# Exploring a nanobody's interface with ribonuclease P protein

The target is the ribonuclease P protein component from Porphyromonas.

Target sequence: MSKATFPKSQRLYLNSHKERVFSSRTGFVAYPFKVVYACGKEVDMLAPVELLVSVPKKRLKHAVDRNLVKRRTKEAYRLHKNELLAQAEKSFGLLVAFLYIGDGISSYSAIEQGVKKALRKLTEVCRSLERKEETE

Starting nanobody, numbered sequentially along its chain: QVQLQESGGGLVQPGGSLRLSCAASGSTDFIYIMGWYRQAPGKQRELVAAIDEDGTPKYADSVKGRFTISRDNAKNTVYLQMNSLKPEDTAVYYCTAYDVLYFEDYWGQGTQVTVSS

Every structure and every effect on binding described here is computed by a model, not measured.

## 1. Phe30→Glu and Phe103→Ile

What happens when the binder takes Phe30→Glu in CDR1 and Phe103→Ile in CDR3? Predicted affinity falls sharply, so the starting sequence remains the working design.

Phe30 rests against the target's Pro56, Leu99 and Ile101, a nonpolar patch that probably suits a carboxylate poorly. Phe103 lies against target Arg25, Thr26, Lys34 and Val36, and its backbone hydrogen-bonds to Arg25. The mutant cannot be placed reliably, and either loss could be responsible.

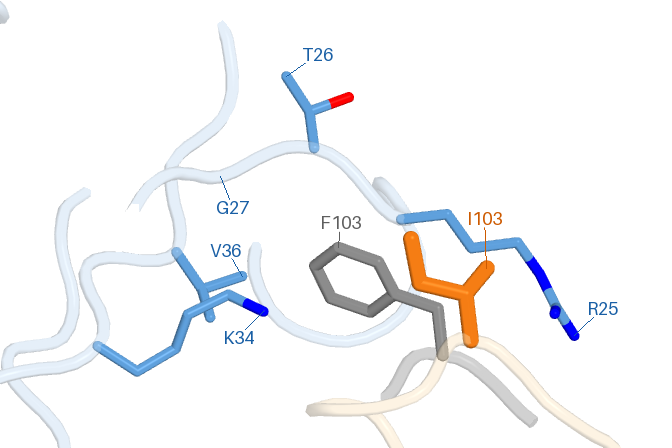
Phe103→Ile overlaid on the earlier pose near target Arg25, Lys34 and Val36, with the old side chain gray, the new one orange and target residues blue. The close-ups each come from a single predicted structure, whose polar contacts are dashed; only those that persist from model to model count as bonds in the text.

## 2. Thr56→Asp and Phe103→Glu

How do two acids fare, Thr56→Asp in CDR2 and Phe103→Glu? This mutant is predicted to bind much more weakly.

Thr56 hydrogen-bonds to target Asn15 in the working design. The new contacts are uncertain, but glutamate at 103 plausibly cannot replace the ring's broad packing surface, even with the target's positive Arg25 and Lys34 nearby.

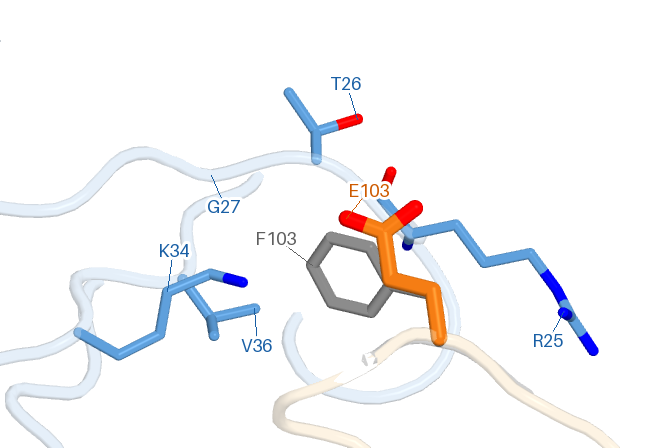
Phe103→Glu overlaid on the earlier pose, beside target Arg25, Thr26, Lys34 and Val36.

## 3. Tyr32→Val and Phe103→Trp

What comes of pairing Tyr32→Val in CDR1 with Phe103→Trp? The mutant scores far below the working design.

Tyr32 leans on target Phe22, which the shorter valine may not reach. Tryptophan keeps position 103 aromatic but may be too bulky. With no dependable binding geometry, both ideas remain inferences.

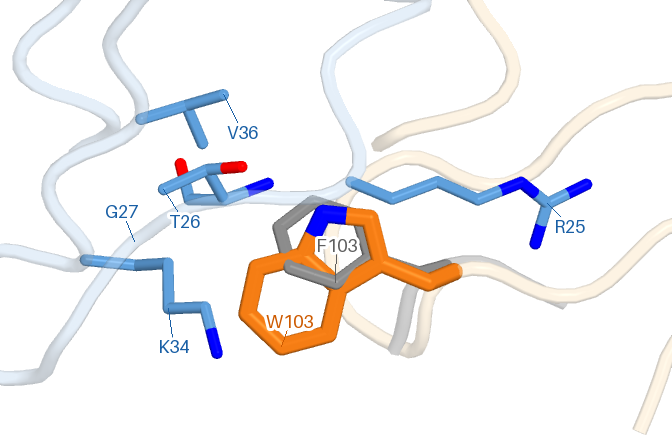
Phe103→Trp among target Arg25, Thr26, Gly27, Lys34 and Val36.

## 4. Pro57→Thr and Val100→Thr

How does the binder respond to Pro57→Thr in CDR2 and Val100→Thr in CDR3? Its predicted affinity is lower.

Pro57 has no lasting contact with the target, whereas Val100 sits against target Phe22 and Leu99. Threonine trades one of valine's methyl groups for a hydroxyl, and removing proline can loosen a backbone. The mutant's placement is too uncertain to say which matters.

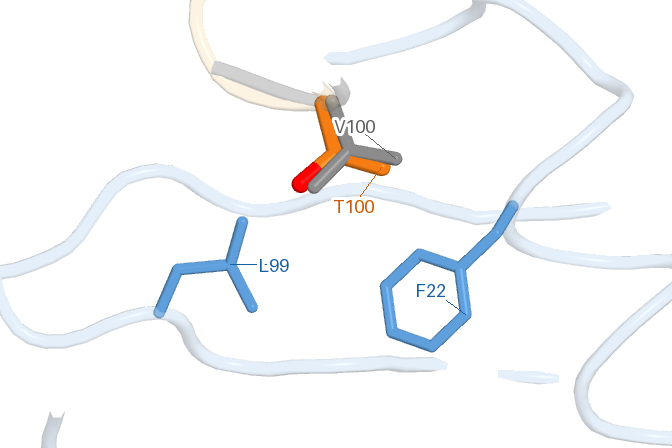
Val100→Thr beside target Phe22 and Leu99.

## 5. Thr28→Leu and Asp54→Asn

What follows from Thr28→Leu in CDR1 and Asp54→Asn in CDR2? Predicted affinity rises, and the mutant becomes the working design.

Thr28 hydrogen-bonds to target Lys58, which leucine only grazes. Asp54 forms a salt bridge with target Lys18, while asparagine just brushes that residue and target Asn15. Two polar interactions disappear, so the contacts do not explain the gain.

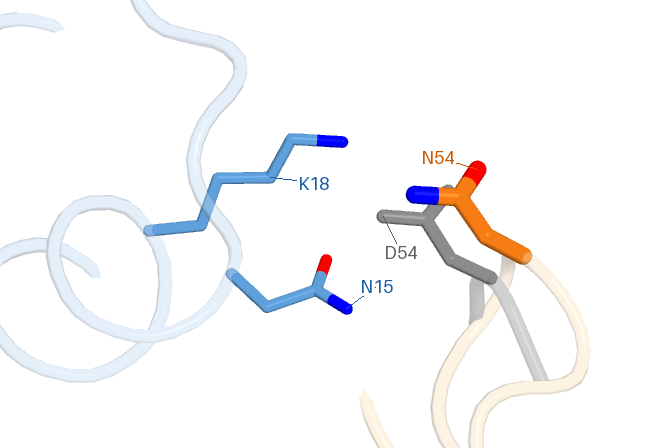
Asp54→Asn near target Asn15 and Lys18.

## 6. Leu28→Thr and Ile33→Thr

What if Leu28→Thr reverses one of those substitutions while Ile33→Thr joins it in CDR1? The mutant is predicted to bind more tightly, and both are carried forward.

Thr28 regains its hydrogen bond to target Lys58, as a hydroxyl can and a hydrocarbon cannot. Position 33 makes no persistent target contact before or after. The restored bond may help, but so may an indirect effect of Thr33.

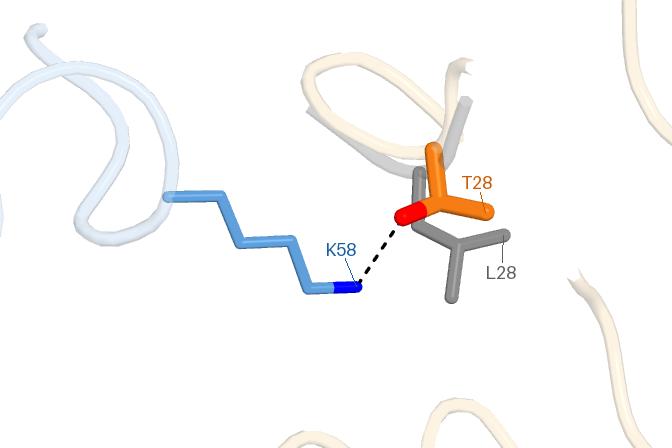
Leu28→Thr next to target Lys58.

## 7. Tyr98→Trp and Phe103→Leu

How does CDR3 take Tyr98→Trp together with Phe103→Leu? The result is expected to be a much weaker binder.

Tyr98 hydrogen-bonds to the backbone of target Phe22 and lies against target Arg25. Phe103 covers its original partners plus target Gly27. No trustworthy arrangement emerges for the mutant, but tryptophan lacks tyrosine's hydroxyl and leucine lacks a flat ring, so both fits may suffer.

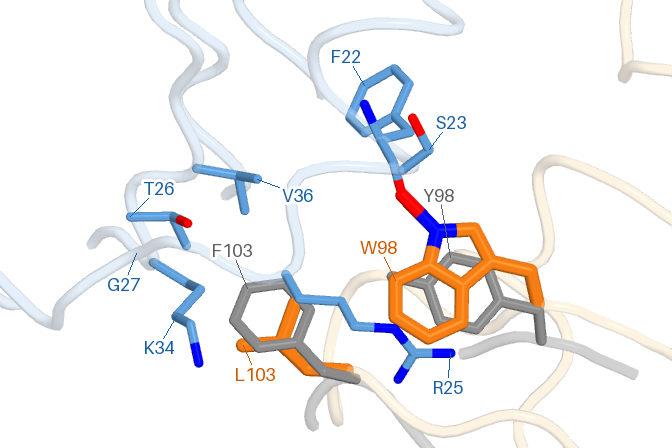
Tyr98→Trp and Phe103→Leu with target Phe22, Arg25, Lys34 and Val36.

## 8. Asp52→Asn and Thr56→Pro

What do Asp52→Asn and Thr56→Pro do in CDR2? The mutant scores above the working design and replaces it.

Asp52 has no regular target partner, while Asn52 lightly touches target Glu19. Pro56 skims target Asn15, as Thr56 does by this stage, and binder Asn54 loses a hydrogen bond it has acquired to Asn15. Removing a negative charge near Glu19 or stiffening the loop could help, though neither effect is isolated.

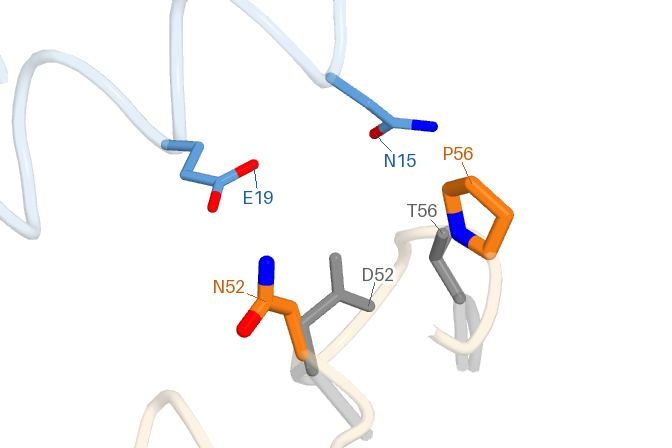
Asp52→Asn and Thr56→Pro near target Asn15 and Glu19.

## 9. Asn54→Asp and Val100→Thr

Where does Asn54→Asp combined with Val100→Thr lead? Predicted affinity is about the same, and the working design stays.

Asp54 recovers the salt bridge to target Lys18. Thr100 keeps valine's contact with target Phe22 but loses the one with Leu99. A gain and a loss may cancel, or both may be small.

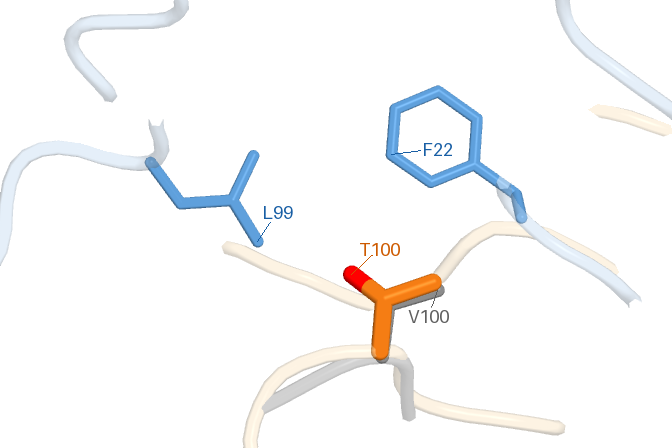
Val100→Thr with target Phe22 and Leu99.

## 10. Pro57→Thr and Val100→Ile

And if Pro57→Thr accompanies Val100→Ile? The mutant scores about level with the working design and is not adopted.

Position 57 still has no consistent target contact. Isoleucine meets the same target residues as valine, Phe22 and Leu99, so its extra carbon finds no new partner.

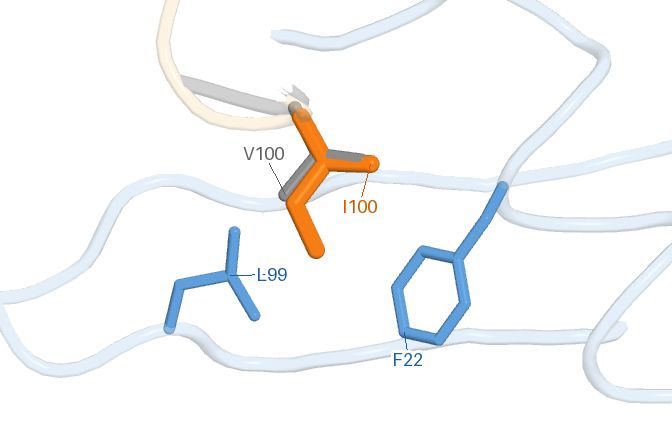
Val100→Ile beside target Phe22 and Leu99.

## 11. Pro56→His and Leu101→Pro

What is the effect of Pro56→His in CDR2 with Leu101→Pro in CDR3? Predicted affinity falls steeply.

Pro101 keeps the backbone hydrogen bond to target Lys34 but loses leucine's packing against it. His56 gives up the faint contact with target Asn15. Elsewhere, the salt bridge from binder Lys58 to target Glu19 breaks, while binder Tyr32 and Asn54 settle against Glu19 and Asn15, respectively. Those new contacts apparently do not make up for the losses.

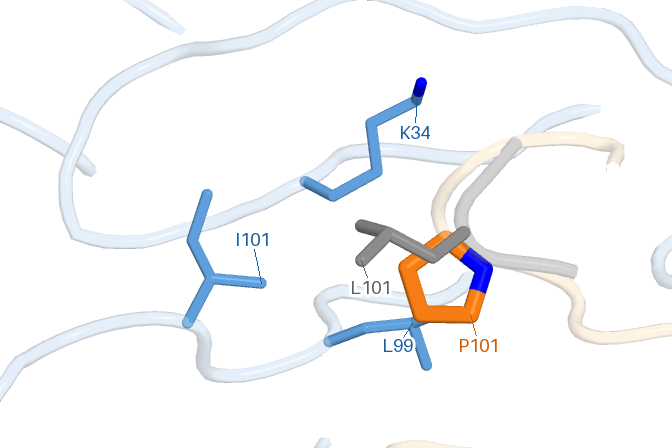
Leu101→Pro near target Lys34, Leu99 and Ile101.

## 12. Thr28→Ile and Tyr98→Phe

What happens when Thr28→Ile and Tyr98→Phe each remove a hydroxyl? The mutant is predicted to bind more weakly.

Ile28 rests on target Lys58 without threonine's hydrogen bond. Phe98 still lies against target Arg25 but cannot bond to the backbone of target Phe22. Since mutant 5 does well with a nonpolar residue at 28, suspicion leans toward position 98, without proof.

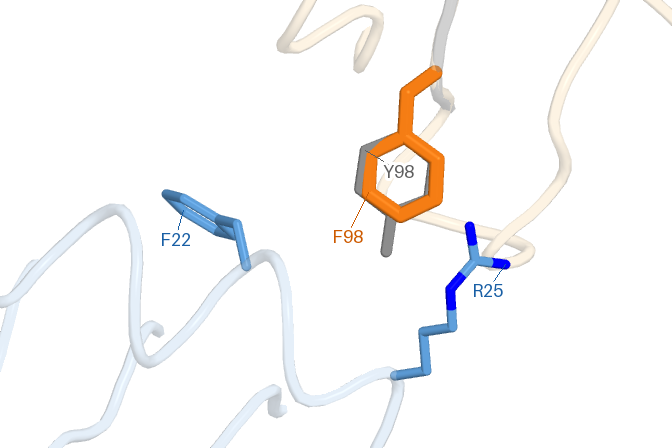
Tyr98→Phe beside target Phe22 and Arg25.

## 13. Phe30→Trp and Phe103→His

How does an exchange of rings, Phe30→Trp and Phe103→His, turn out? Predicted affinity is much lower.

On the target, Trp30 keeps Pro56 and Leu99, loses Ile101, and reaches Ser54 and Tyr100. His103 retains the backbone bond and much of the packing, but leaves target Gly27 and hydrogen-bonds to Lys34 instead of lying against it. Phenylalanine's shape and nonpolar face seem to matter at one or both sites.

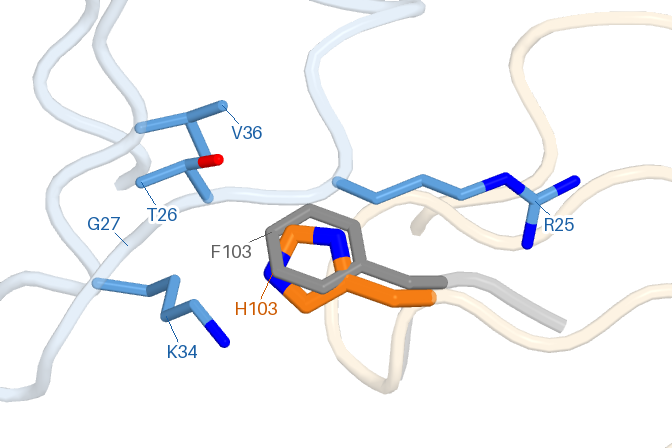
Phe103→His among target Arg25, Thr26, Gly27, Lys34 and Val36.

## 14. Tyr98→Ser and Phe103→His

What if Phe103→His is paired with Tyr98→Ser instead? This mutant scores far below the working design.

Its position on the target is unresolved. Serine has a hydroxyl, but is probably too short to reach the backbone of target Phe22 or cover Arg25 as tyrosine does. Histidine may add to the cost.

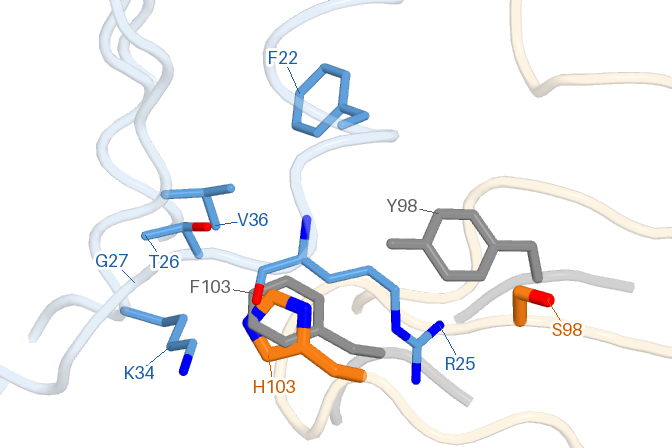
Tyr98→Ser and Phe103→His with target Phe22, Arg25, Lys34 and Val36.

## 15. Phe30→Asn and Leu101→Met

How do Phe30→Asn and Leu101→Met fare together? The mutant is expected to be a far weaker binder.

Met101 preserves leucine's backbone bond and packing with target Lys34, and adds target Ile101. Asn30 abandons the nonpolar patch and merely brushes target Arg59, while binder Asp29 loses its salt bridge to that arginine. The contacts suggest position 30 as the likelier cause.

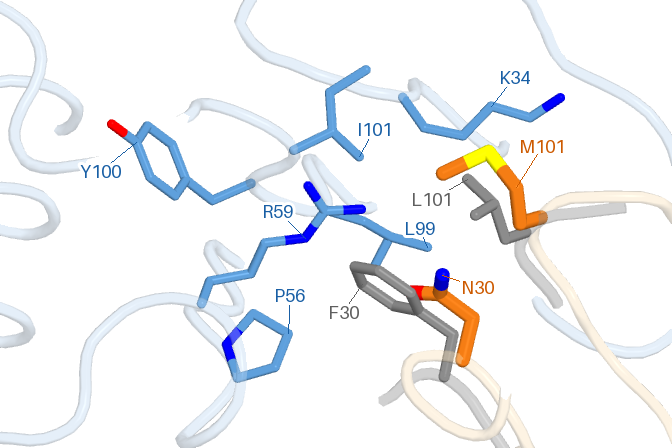
Phe30→Asn and Leu101→Met near target Lys34, Pro56, Arg59, Leu99 and Ile101.

## 16. Asn54→Asp and Glu104→Lys

What does Asn54→Asp do alongside Glu104→Lys in CDR3? Predicted affinity is higher, and both substitutions enter the working design.

Asp54 turns a glancing contact into a salt bridge with target Lys18. Position 104 only grazes target Arg25 with either charge, so its contacts reveal no benefit. The same bridge brings no net gain in mutant 9, so the credit stays with the pair.

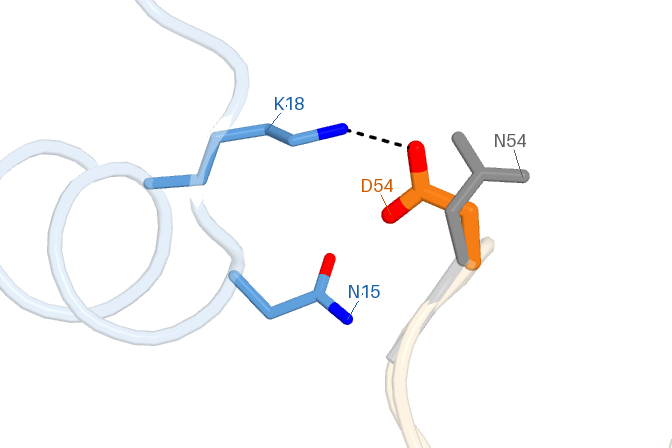
Asn54→Asp near target Asn15 and Lys18.

## 17. Thr28→Leu and Asp105→Tyr

What results from Thr28→Leu with Asp105→Tyr in CDR3? The mutant is predicted to bind far more weakly.

Leu28 again forfeits the hydrogen bond to target Lys58. Tyr105 replaces a salt bridge to target Arg25 with packing, and binder Tyr98 loses its own contact with that arginine. Given that mutant 5 tolerates Leu28, the disruption around Arg25 is the more plausible explanation.

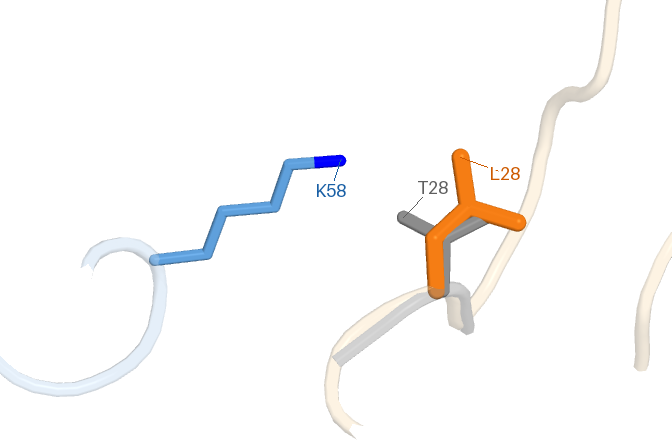
Thr28→Leu next to target Lys58.

## 18. Tyr32→Ile and Leu101→Asp

How does the binder handle Tyr32→Ile and Leu101→Asp? Predicted affinity falls a long way, and the working design is retained.

The mutant has no reliable modelled position. Isoleucine removes the ring that meets target Phe22. Aspartate could in principle pair with target Lys34, but may be a poor substitute for leucine's nonpolar contact with it.

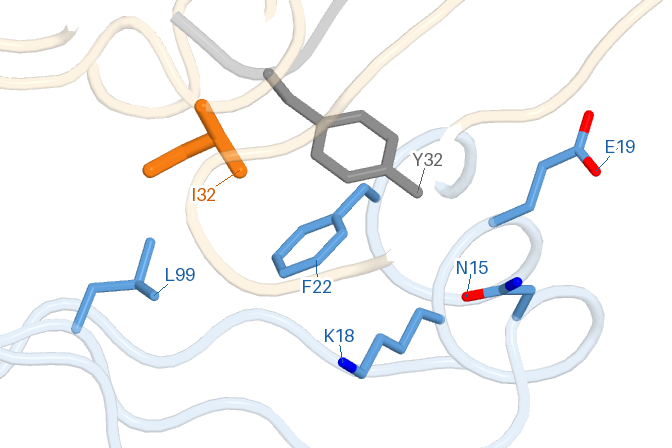
Tyr32→Ile with target Asn15, Lys18, Glu19, Phe22 and Leu99.

## The final design

Mutant 16 is the best overall and is predicted to bind much more tightly than the start, with a confidently modelled interface. It carries Ile33→Thr, Asp52→Asn, Thr56→Pro and Glu104→Lys. None of these makes a firm target contact, so their contribution may be indirect.

Final sequence: QVQLQESGGGLVQPGGSLRLSCAASGSTDFIYTMGWYRQAPGKQRELVAAINEDGPPKYADSVKGRFTISRDNAKNTVYLQMNSLKPEDTAVYYCTAYDVLYFKDYWGQGTQVTVSS

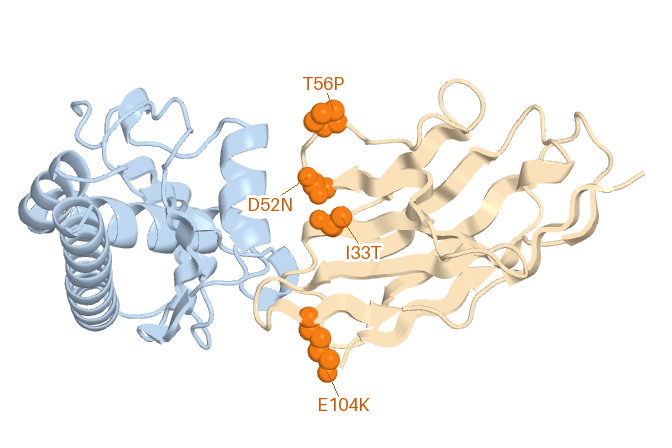
The final complex, with the target pale blue, the binder pale orange and side chains that differ from the start as orange spheres.

## What this target wants from a binder

The predictions favor phenylalanine at binder position 30, against target Pro56, Leu99 and Ile101, and at 103, against target Arg25 to Gly27, Lys34 and Val36. They also favor Tyr32 and a branched residue such as Val100 against target Phe22, and Leu101 along target Lys34. Position 98 appears to need both ring and hydroxyl, to meet target Arg25 and the Phe22 backbone.

Around this core, the favored design matches charges: binder Asp29, Asp54, Lys58 and Asp105 pair with target Arg59, Lys18, Glu19 and Arg25, respectively, and binder Thr28 hydrogen-bonds to target Lys58. Positions 28 and 54 tolerate some change.

Because substitutions come in pairs, individual preferences remain inferences. Still, every mutant that replaces binder Phe30, Tyr32, Tyr98, Leu101, Phe103 or Asp105 has lower predicted affinity. The predictions favor avoiding even conservative swaps there and varying the edges of the interface instead.